# Substitutions in a nanobody against a Bosea DUF6894 protein

An aspartate midway along an acidic helical face marked the site studied on the target, a DUF6894 domain-containing protein from Bosea. Beside that helix lay strands bearing hydrophobic side chains. All structures and changes in binding described here came from computation, not experiment.

Target sequence: MPRYRFITNNGGDHAVEIECQDDKVAREEARKAFAEAAHDALVDADDFEMTMTVEAKGKVIYRARFSFDGGDVN

Starting nanobody: QVQLVESGGALVQPGGSLRLSCAASGFTVGAFKLRWYRQAPGKEREWVAGMRIFSGSTSYEDSVKGRFTISRDDARNTVYLQMNSLKPEDTAVYYCNVYFIRDYWGQGTQVTVSS

This is the structural model for those sequences.
Amino acid sequence: MPRYRFITNNGGDHAVEIECQDDKVAREEARKAFAEAAHDALVDADDFEMTMTVEAKGKVIYRARFSFDGGDVN
Amino acid sequence: QVQLVESGGALVQPGGSLRLSCAASGFTVGAFKLRWYRQAPGKEREWVAGMRIFSGSTSYEDSVKGRFTISRDDARNTVYLQMNSLKPEDTAVYYCNVYFIRDYWGQGTQVTVSS
């Protein structure tokens, strides 16, 4: 199976290489992992930004960014 | 490469204490949700404790609340599980876990609580 590089900036740059069946599967898995991480952060973090990038053979095929700025208002 | 290595498992008497370590490499602790699981003989693996991304807030399975504490040492890139007031029911192999596209597990460390 093709190898994909998954890059996230969750408090620092992190990358893993994982085999996926094709580009469509890689994008779907990235979106799922990104959504789960965002959900976990939203439980009690008010100010953060997250990014996800998927590379195939050095080319970016998927990019996502989530930015949240919340908090109590007086 | 994401890697997790547990250590610190031992034989202890009921009422004793033990600290488990989960040494992480290939990622920064706090960047992904880190969880402790345990598996007793003949049982399914069960969730014990977790630490959320960014905030680092903690959560615990009801039977361990007040006895177990998850913490981290950012300088050593290590997460700990402090286990106090240990009971025979806590006997299990303890695993740490993170999820990023795939689940990553350590090899586990055996904790035995017996008189």

Numbering is sequential along each chain, with no antibody scheme applied. The aspartate, target D40, faced the binder's K33, R52 and I53. Every substitution was in the binder, and each trial was built on and compared with the reference, the best design up to that point.

## Trial 1: F32->Y, Y99->V, Y104->F

F32->Y, Y99->V and Y104->F together were predicted to diminish binding greatly. The CDR1 ring at 32 left target T8 and H14 for V16, and V99 in CDR3 lost the tyrosine's contact with target A33 and E36. Closer contact between F104 and target I18 apparently could not compensate.

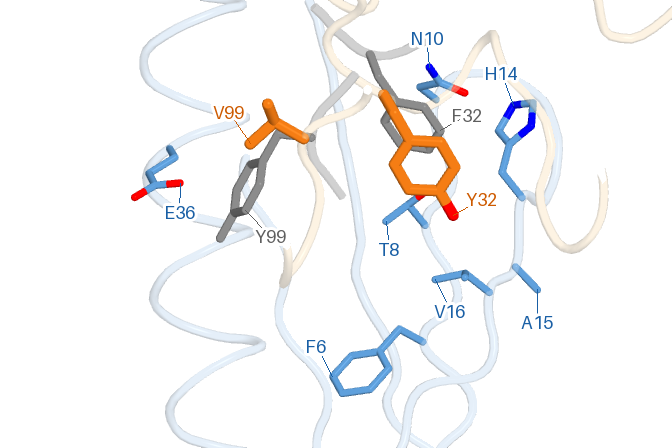
F32->Y and Y99->V near target T8, H14, V16 and E36, with old side chains gray, new ones orange and target residues blue. Only one of the repeated predictions is pictured each time, with dashes for its possible hydrogen bonds; some don't hold up in repeat predictions, and the text doesn't count them.

## Trial 2: I101->M

I101->M gave a much poorer predicted binder. The CDR3 isoleucine had rested against target F6, I18 and E29, whereas the variant could not be placed reliably. A compact, branched side chain may fit there better than flexible methionine.

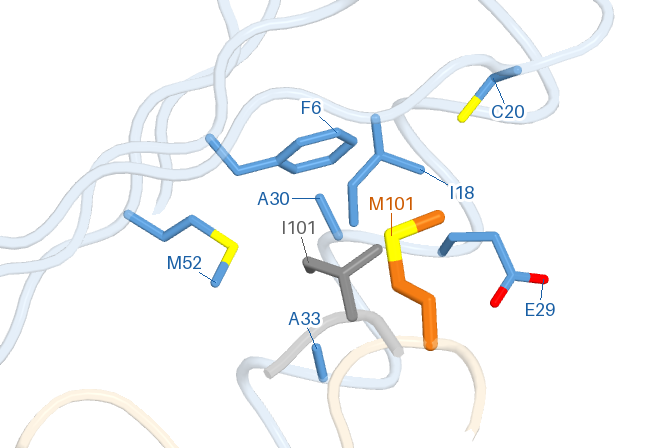
I101->M near target F6, I18 and E29.

## Trial 3: I53->R, F54->R, S57->K

With I53->R, F54->R and S57->K in CDR2, the nanobody was predicted to bind far worse, and its position became uncertain. I53 had lain along the target helix, S57 had hydrogen-bonded to target D44, and F54 had covered target A41, F48 and M50. Charge on that hydrophobic patch was a plausible but unisolated cause.

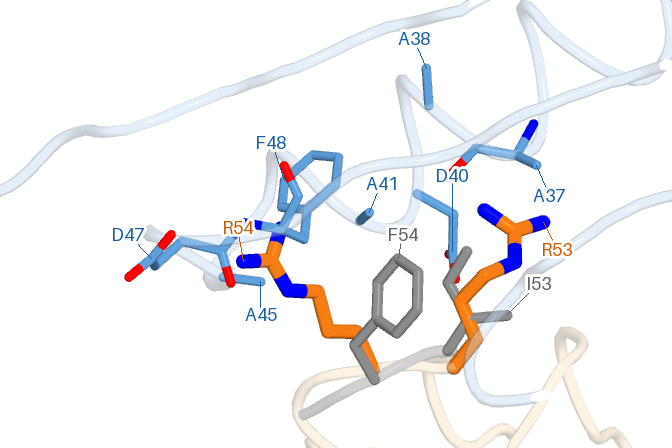
F54->R and I53->R, overlaid on the earlier pose, near target D40, A41 and F48.

## Trial 4: A31->Y, I53->F, Y99->V

A31->Y, I53->F and Y99->V were predicted to destabilize the complex. Y31 reached target T8 and M50 but lost alanine's backbone hydrogen bond to N10. F53 left the helix for target N10, V99 made no lasting contact, and binder K33 and R52 no longer pressed against D40.

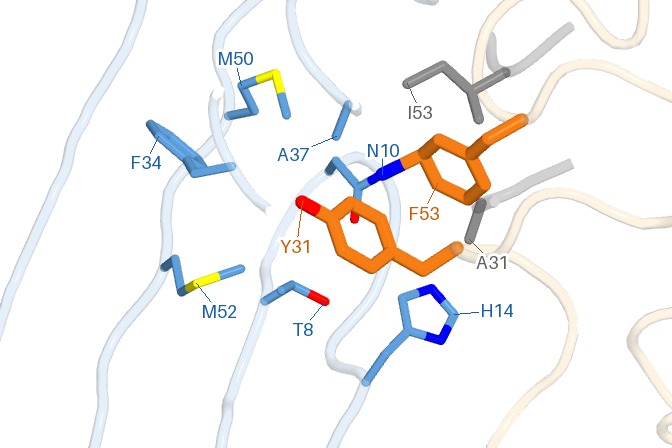
A31->Y and I53->F near target T8, N10, A37 and M50.

## Trial 5: T28->H

Predicted binding diminished with T28->H in CDR1. Threonine had hydrogen-bonded to target H14 through both backbone and side chain, while histidine merely leaned against it. Those bonds seemingly outweighed a new salt bridge between binder R52 and D40.

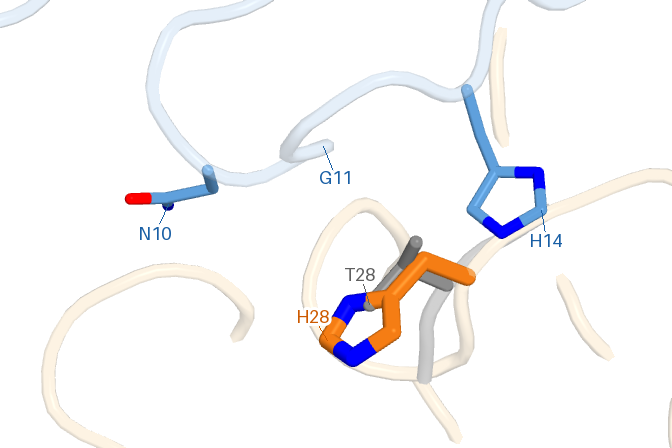
T28->H near target N10 and H14, with the old binder overlaid on the new pose.

## Trial 6: F100->L

The F100->L variant was predicted to bind worse. The CDR3 ring had spanned target F6, T8, V16 and M52, but leucine only grazed V16 and I18, and binder R102 lost its salt bridge to E29. Leucine was probably too small to cover this strand surface.

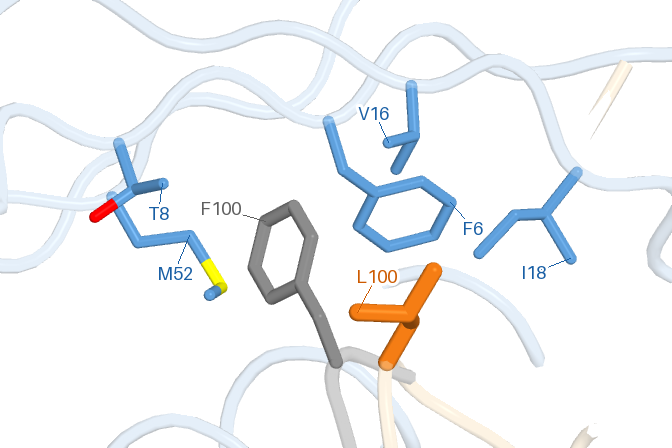
F100->L near target F6, T8, V16 and M52.

## Trial 7: R102->Y

R102->Y was predicted to destabilize the complex severely, and no dependable binding mode emerged. The CDR3 arginine had lain against target I18, hydrogen-bonded to the E19 backbone and paired with E29. Neutral tyrosine could not reproduce that ion pair.

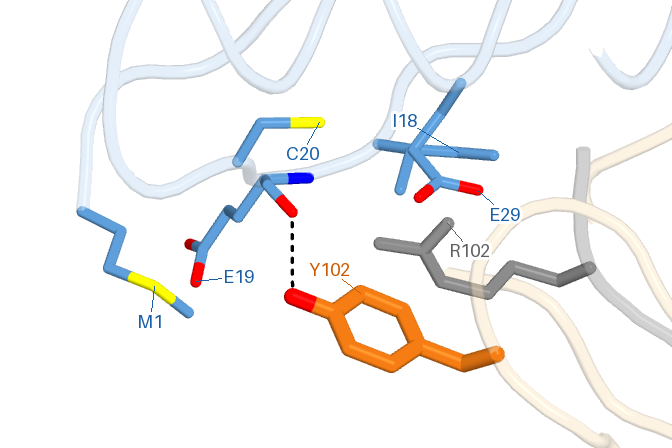
R102->Y near target I18, E19 and E29.

## Trial 8: T28->S, K33->R, S57->G

T28->S, K33->R and S57->G yielded a poorer predicted binder. R33 in CDR1 preserved the salt bridge to target D40, but S28 and G57 lost the hydrogen bonds to target H14 and D44, respectively. Those losses were the likelier cost.

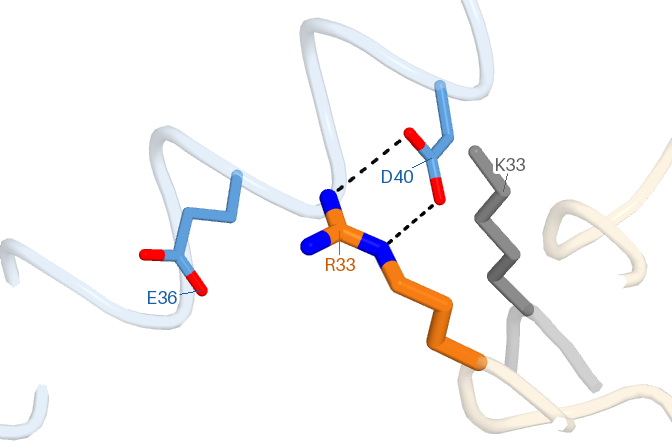
K33->R near target E36 and D40.

## Trial 9: A31->W

A31->W was predicted to diminish binding. Tryptophan extended to target T8, A37, M50 and M52, but gave up N10, while binder F32 lost T8 and H14. As with tyrosine, bulk at 31 appeared to displace existing contacts.

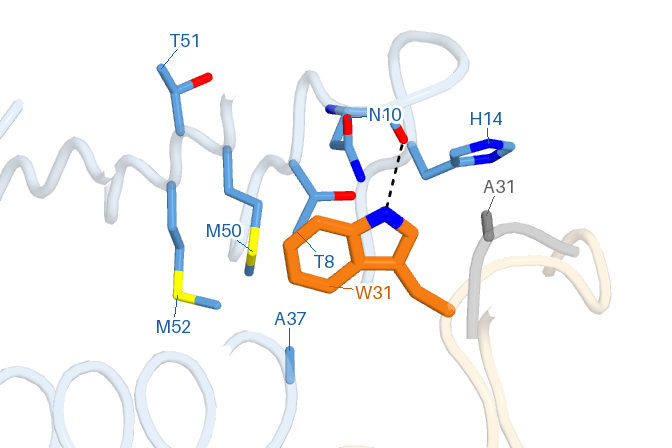
A31->W near target N10, H14, M50 and M52.

## Trial 10: F32->M

After F32->M, the design was predicted to bind worse. Methionine met target V16 instead of T8 and H14, the nanobody shifted, and binder A31 parted from N10. The new contacts apparently did not repay these losses.

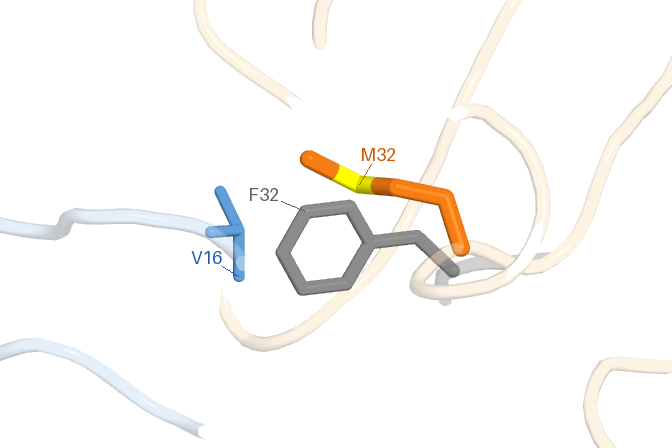
F32->M near target V16, with the old binder overlaid on the new pose.

## Trial 11: F32->S, I53->R, Y104->W

F32->S, I53->R and Y104->W were predicted to boost binding, and all three were carried into the new reference. Like isoleucine, R53 touched target A37, but it also formed a salt bridge with D40 and a hydrogen bond to the E36 backbone, chemistry suited to an acidic helix. W104 in CDR3 settled on target I18, which tyrosine had only brushed. S32 made no stable contact and binder A31 lost N10, while binder F27 gained V16. No single substitution could be credited.

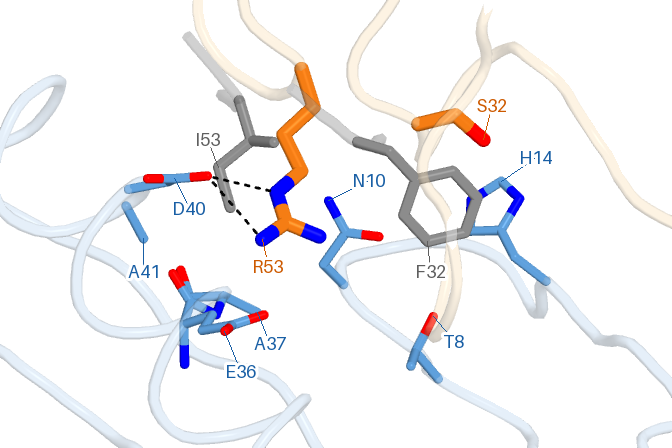
I53->R and F32->S near target H14, E36, A37 and D40.

## Trial 12: R102->L

R102->L produced a far poorer predicted binder with no trustworthy placement. Leucine might have suited target I18, but its side chain could replace neither the hydrogen bond to E19 nor the salt bridge to E29.

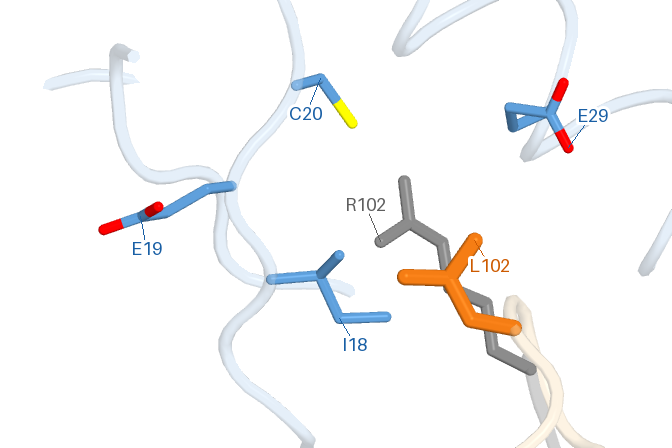
R102->L near target I18, E19 and E29.

## Trial 13: S55->R

S55->R in CDR2 was predicted to diminish binding sharply. Serine had hydrogen-bonded to target D44 through backbone and side chain. Arginine only rested against D44 and A45, and binder R52 lost its salt bridge to D44. Close polar geometry seemed to matter more here than added charge.

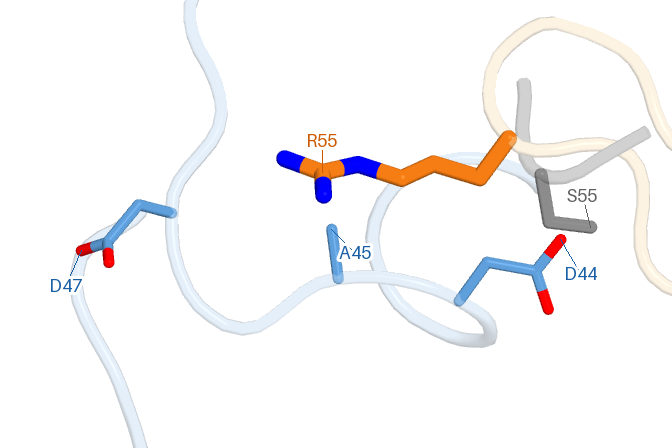
S55->R near target D44 and A45.

## Trial 14: K33->R, Y99->R, W104->Y

The combination of K33->R, Y99->R and W104->Y was predicted to bind worse. R33 retained the salt bridge to target D40. R99 replaced a hydrogen bond to target E36 with a salt bridge, but approached the positive target K32, possibly offsetting the gain. Y104 kept little of tryptophan's contact with I18.

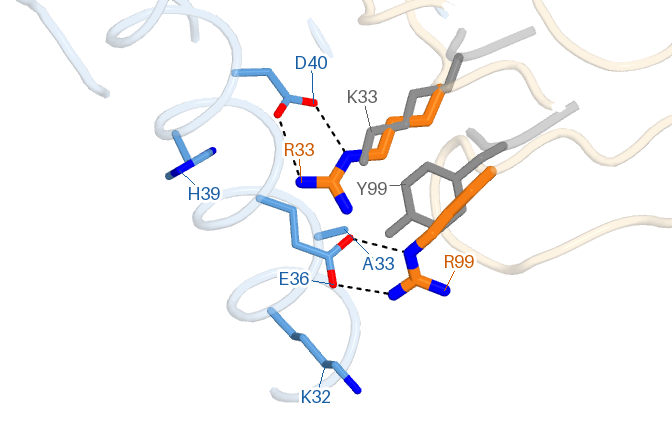
Y99->R and K33->R near target K32, E36 and D40.

## Trial 15: Y99->R, I101->L, R102->P

A large predicted destabilization followed Y99->R, I101->L and R102->P, and the binding mode was unresolved. Y99 had bonded to target E36, and I101 had nestled among target F6, V16, I18 and A33. Earlier single substitutions suggested that losing R102's polar contacts could have sufficed.

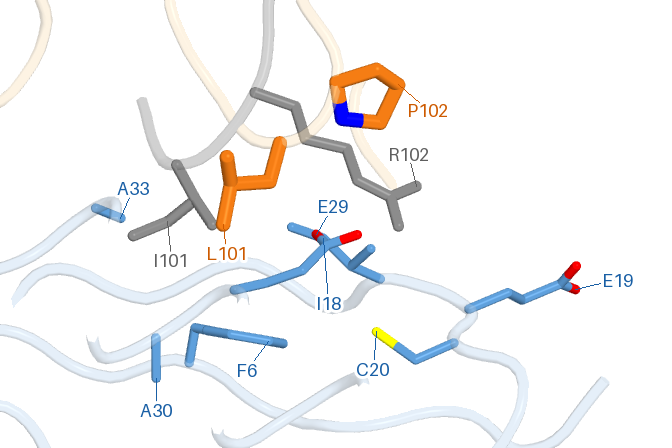
I101->L and R102->P, overlaid on the earlier pose, near target F6, I18 and E29.

## Trial 16: F100->P

F100->P was predicted to destabilize the complex. Phenylalanine had covered target T8, H14, A15 and V16, none of which proline held consistently. Binder K33 also switched from D40 to E36. The result again pointed to a need for a broad ring.

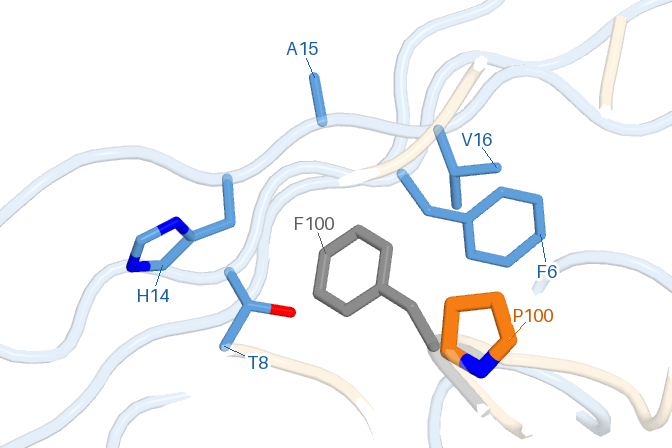
F100->P near target T8, H14, A15 and V16.

## Trial 17: F54->G, Y99->R, W104->Y

F54->G, Y99->R and W104->Y made a much poorer predicted binder. Glycine vacated the ring's seat on target A37, D40, A41, F48 and M50. R99 again paired with E36 near target K32, and Y104 scarcely reached I18. Those two substitutions had accompanied a milder decline in trial 14, implicating the loss of F54.

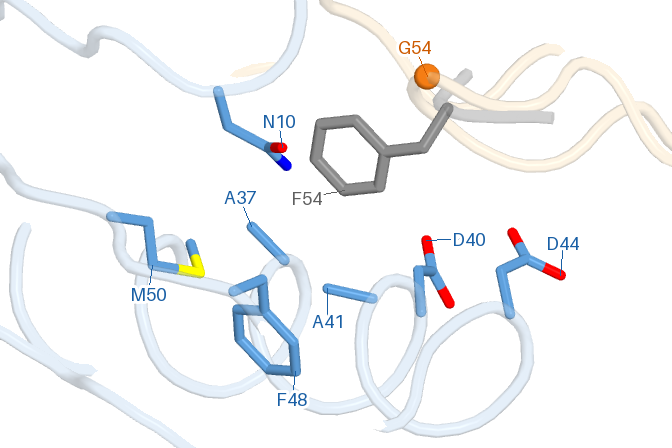
F54->G near target A37, A41, F48 and M50.

## Trial 18: F100->Y

F100->Y was predicted to stabilize the complex and was retained. Tyrosine kept the ring's contacts with target T8, H14, A15 and V16, and added hydrogen bonds to the T8 side chain and the backbones of T8 and H14. Its hydroxyl probably satisfied polar groups that phenylalanine could not.

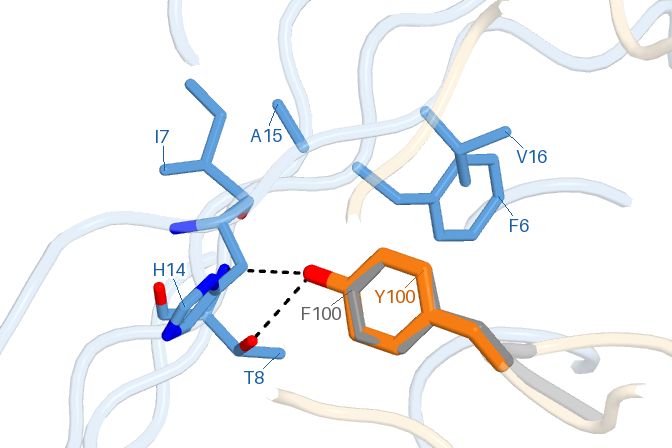
F100->Y near target T8, H14, A15 and V16.

## The resulting design and the target's preferences

The best design carried F32->S, I53->R, F100->Y and Y104->W. It was predicted to bind better than the starting nanobody, with moderate confidence in the modelled interface.

Final sequence: QVQLVESGGALVQPGGSLRLSCAASGFTVGASKLRWYRQAPGKEREWVAGMRRFSGSTSYEDSVKGRFTISRDDARNTVYLQMNSLKPEDTAVYYCNVYYIRDWWGQGTQVTVSS

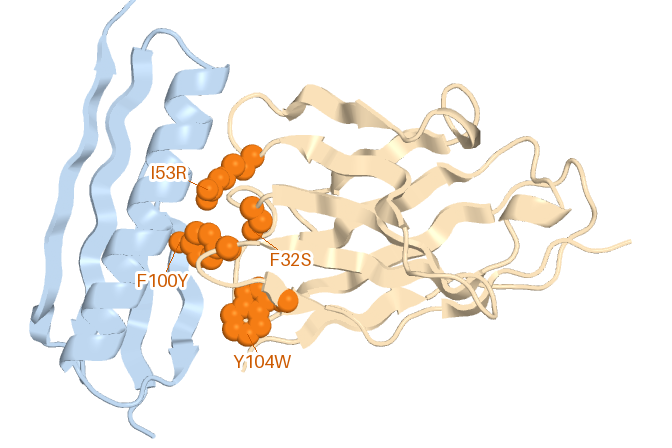
The whole final complex, with the target pale blue, the binder pale orange and side chains that differ from the start as orange spheres.

Along the target strands, the predictions favored tyrosine at binder position 100, isoleucine at 101, and arginine at 102 to link target E19 and E29. Threonine at 28 and a small residue at 31 suited the surface around target H14.

Along the helix, they favored an aromatic F54 against target A41, F48 and M50, a small hydrogen-bonding S55 at D44, and Y99 at E36. Binder K33, R52 and R53 supplied salt bridges to D40 and D44, although R53, like S32 and W104, was supported only in combination.

The predictions disfavored replacing R102, losing the ring at 54 or 100, and placing methionine at 101 or bulk at 31. Despite the target's acidity, they also argued against adding positive charge at 55, where it displaced hydrogen bonds, and possibly at 99, close to target K32.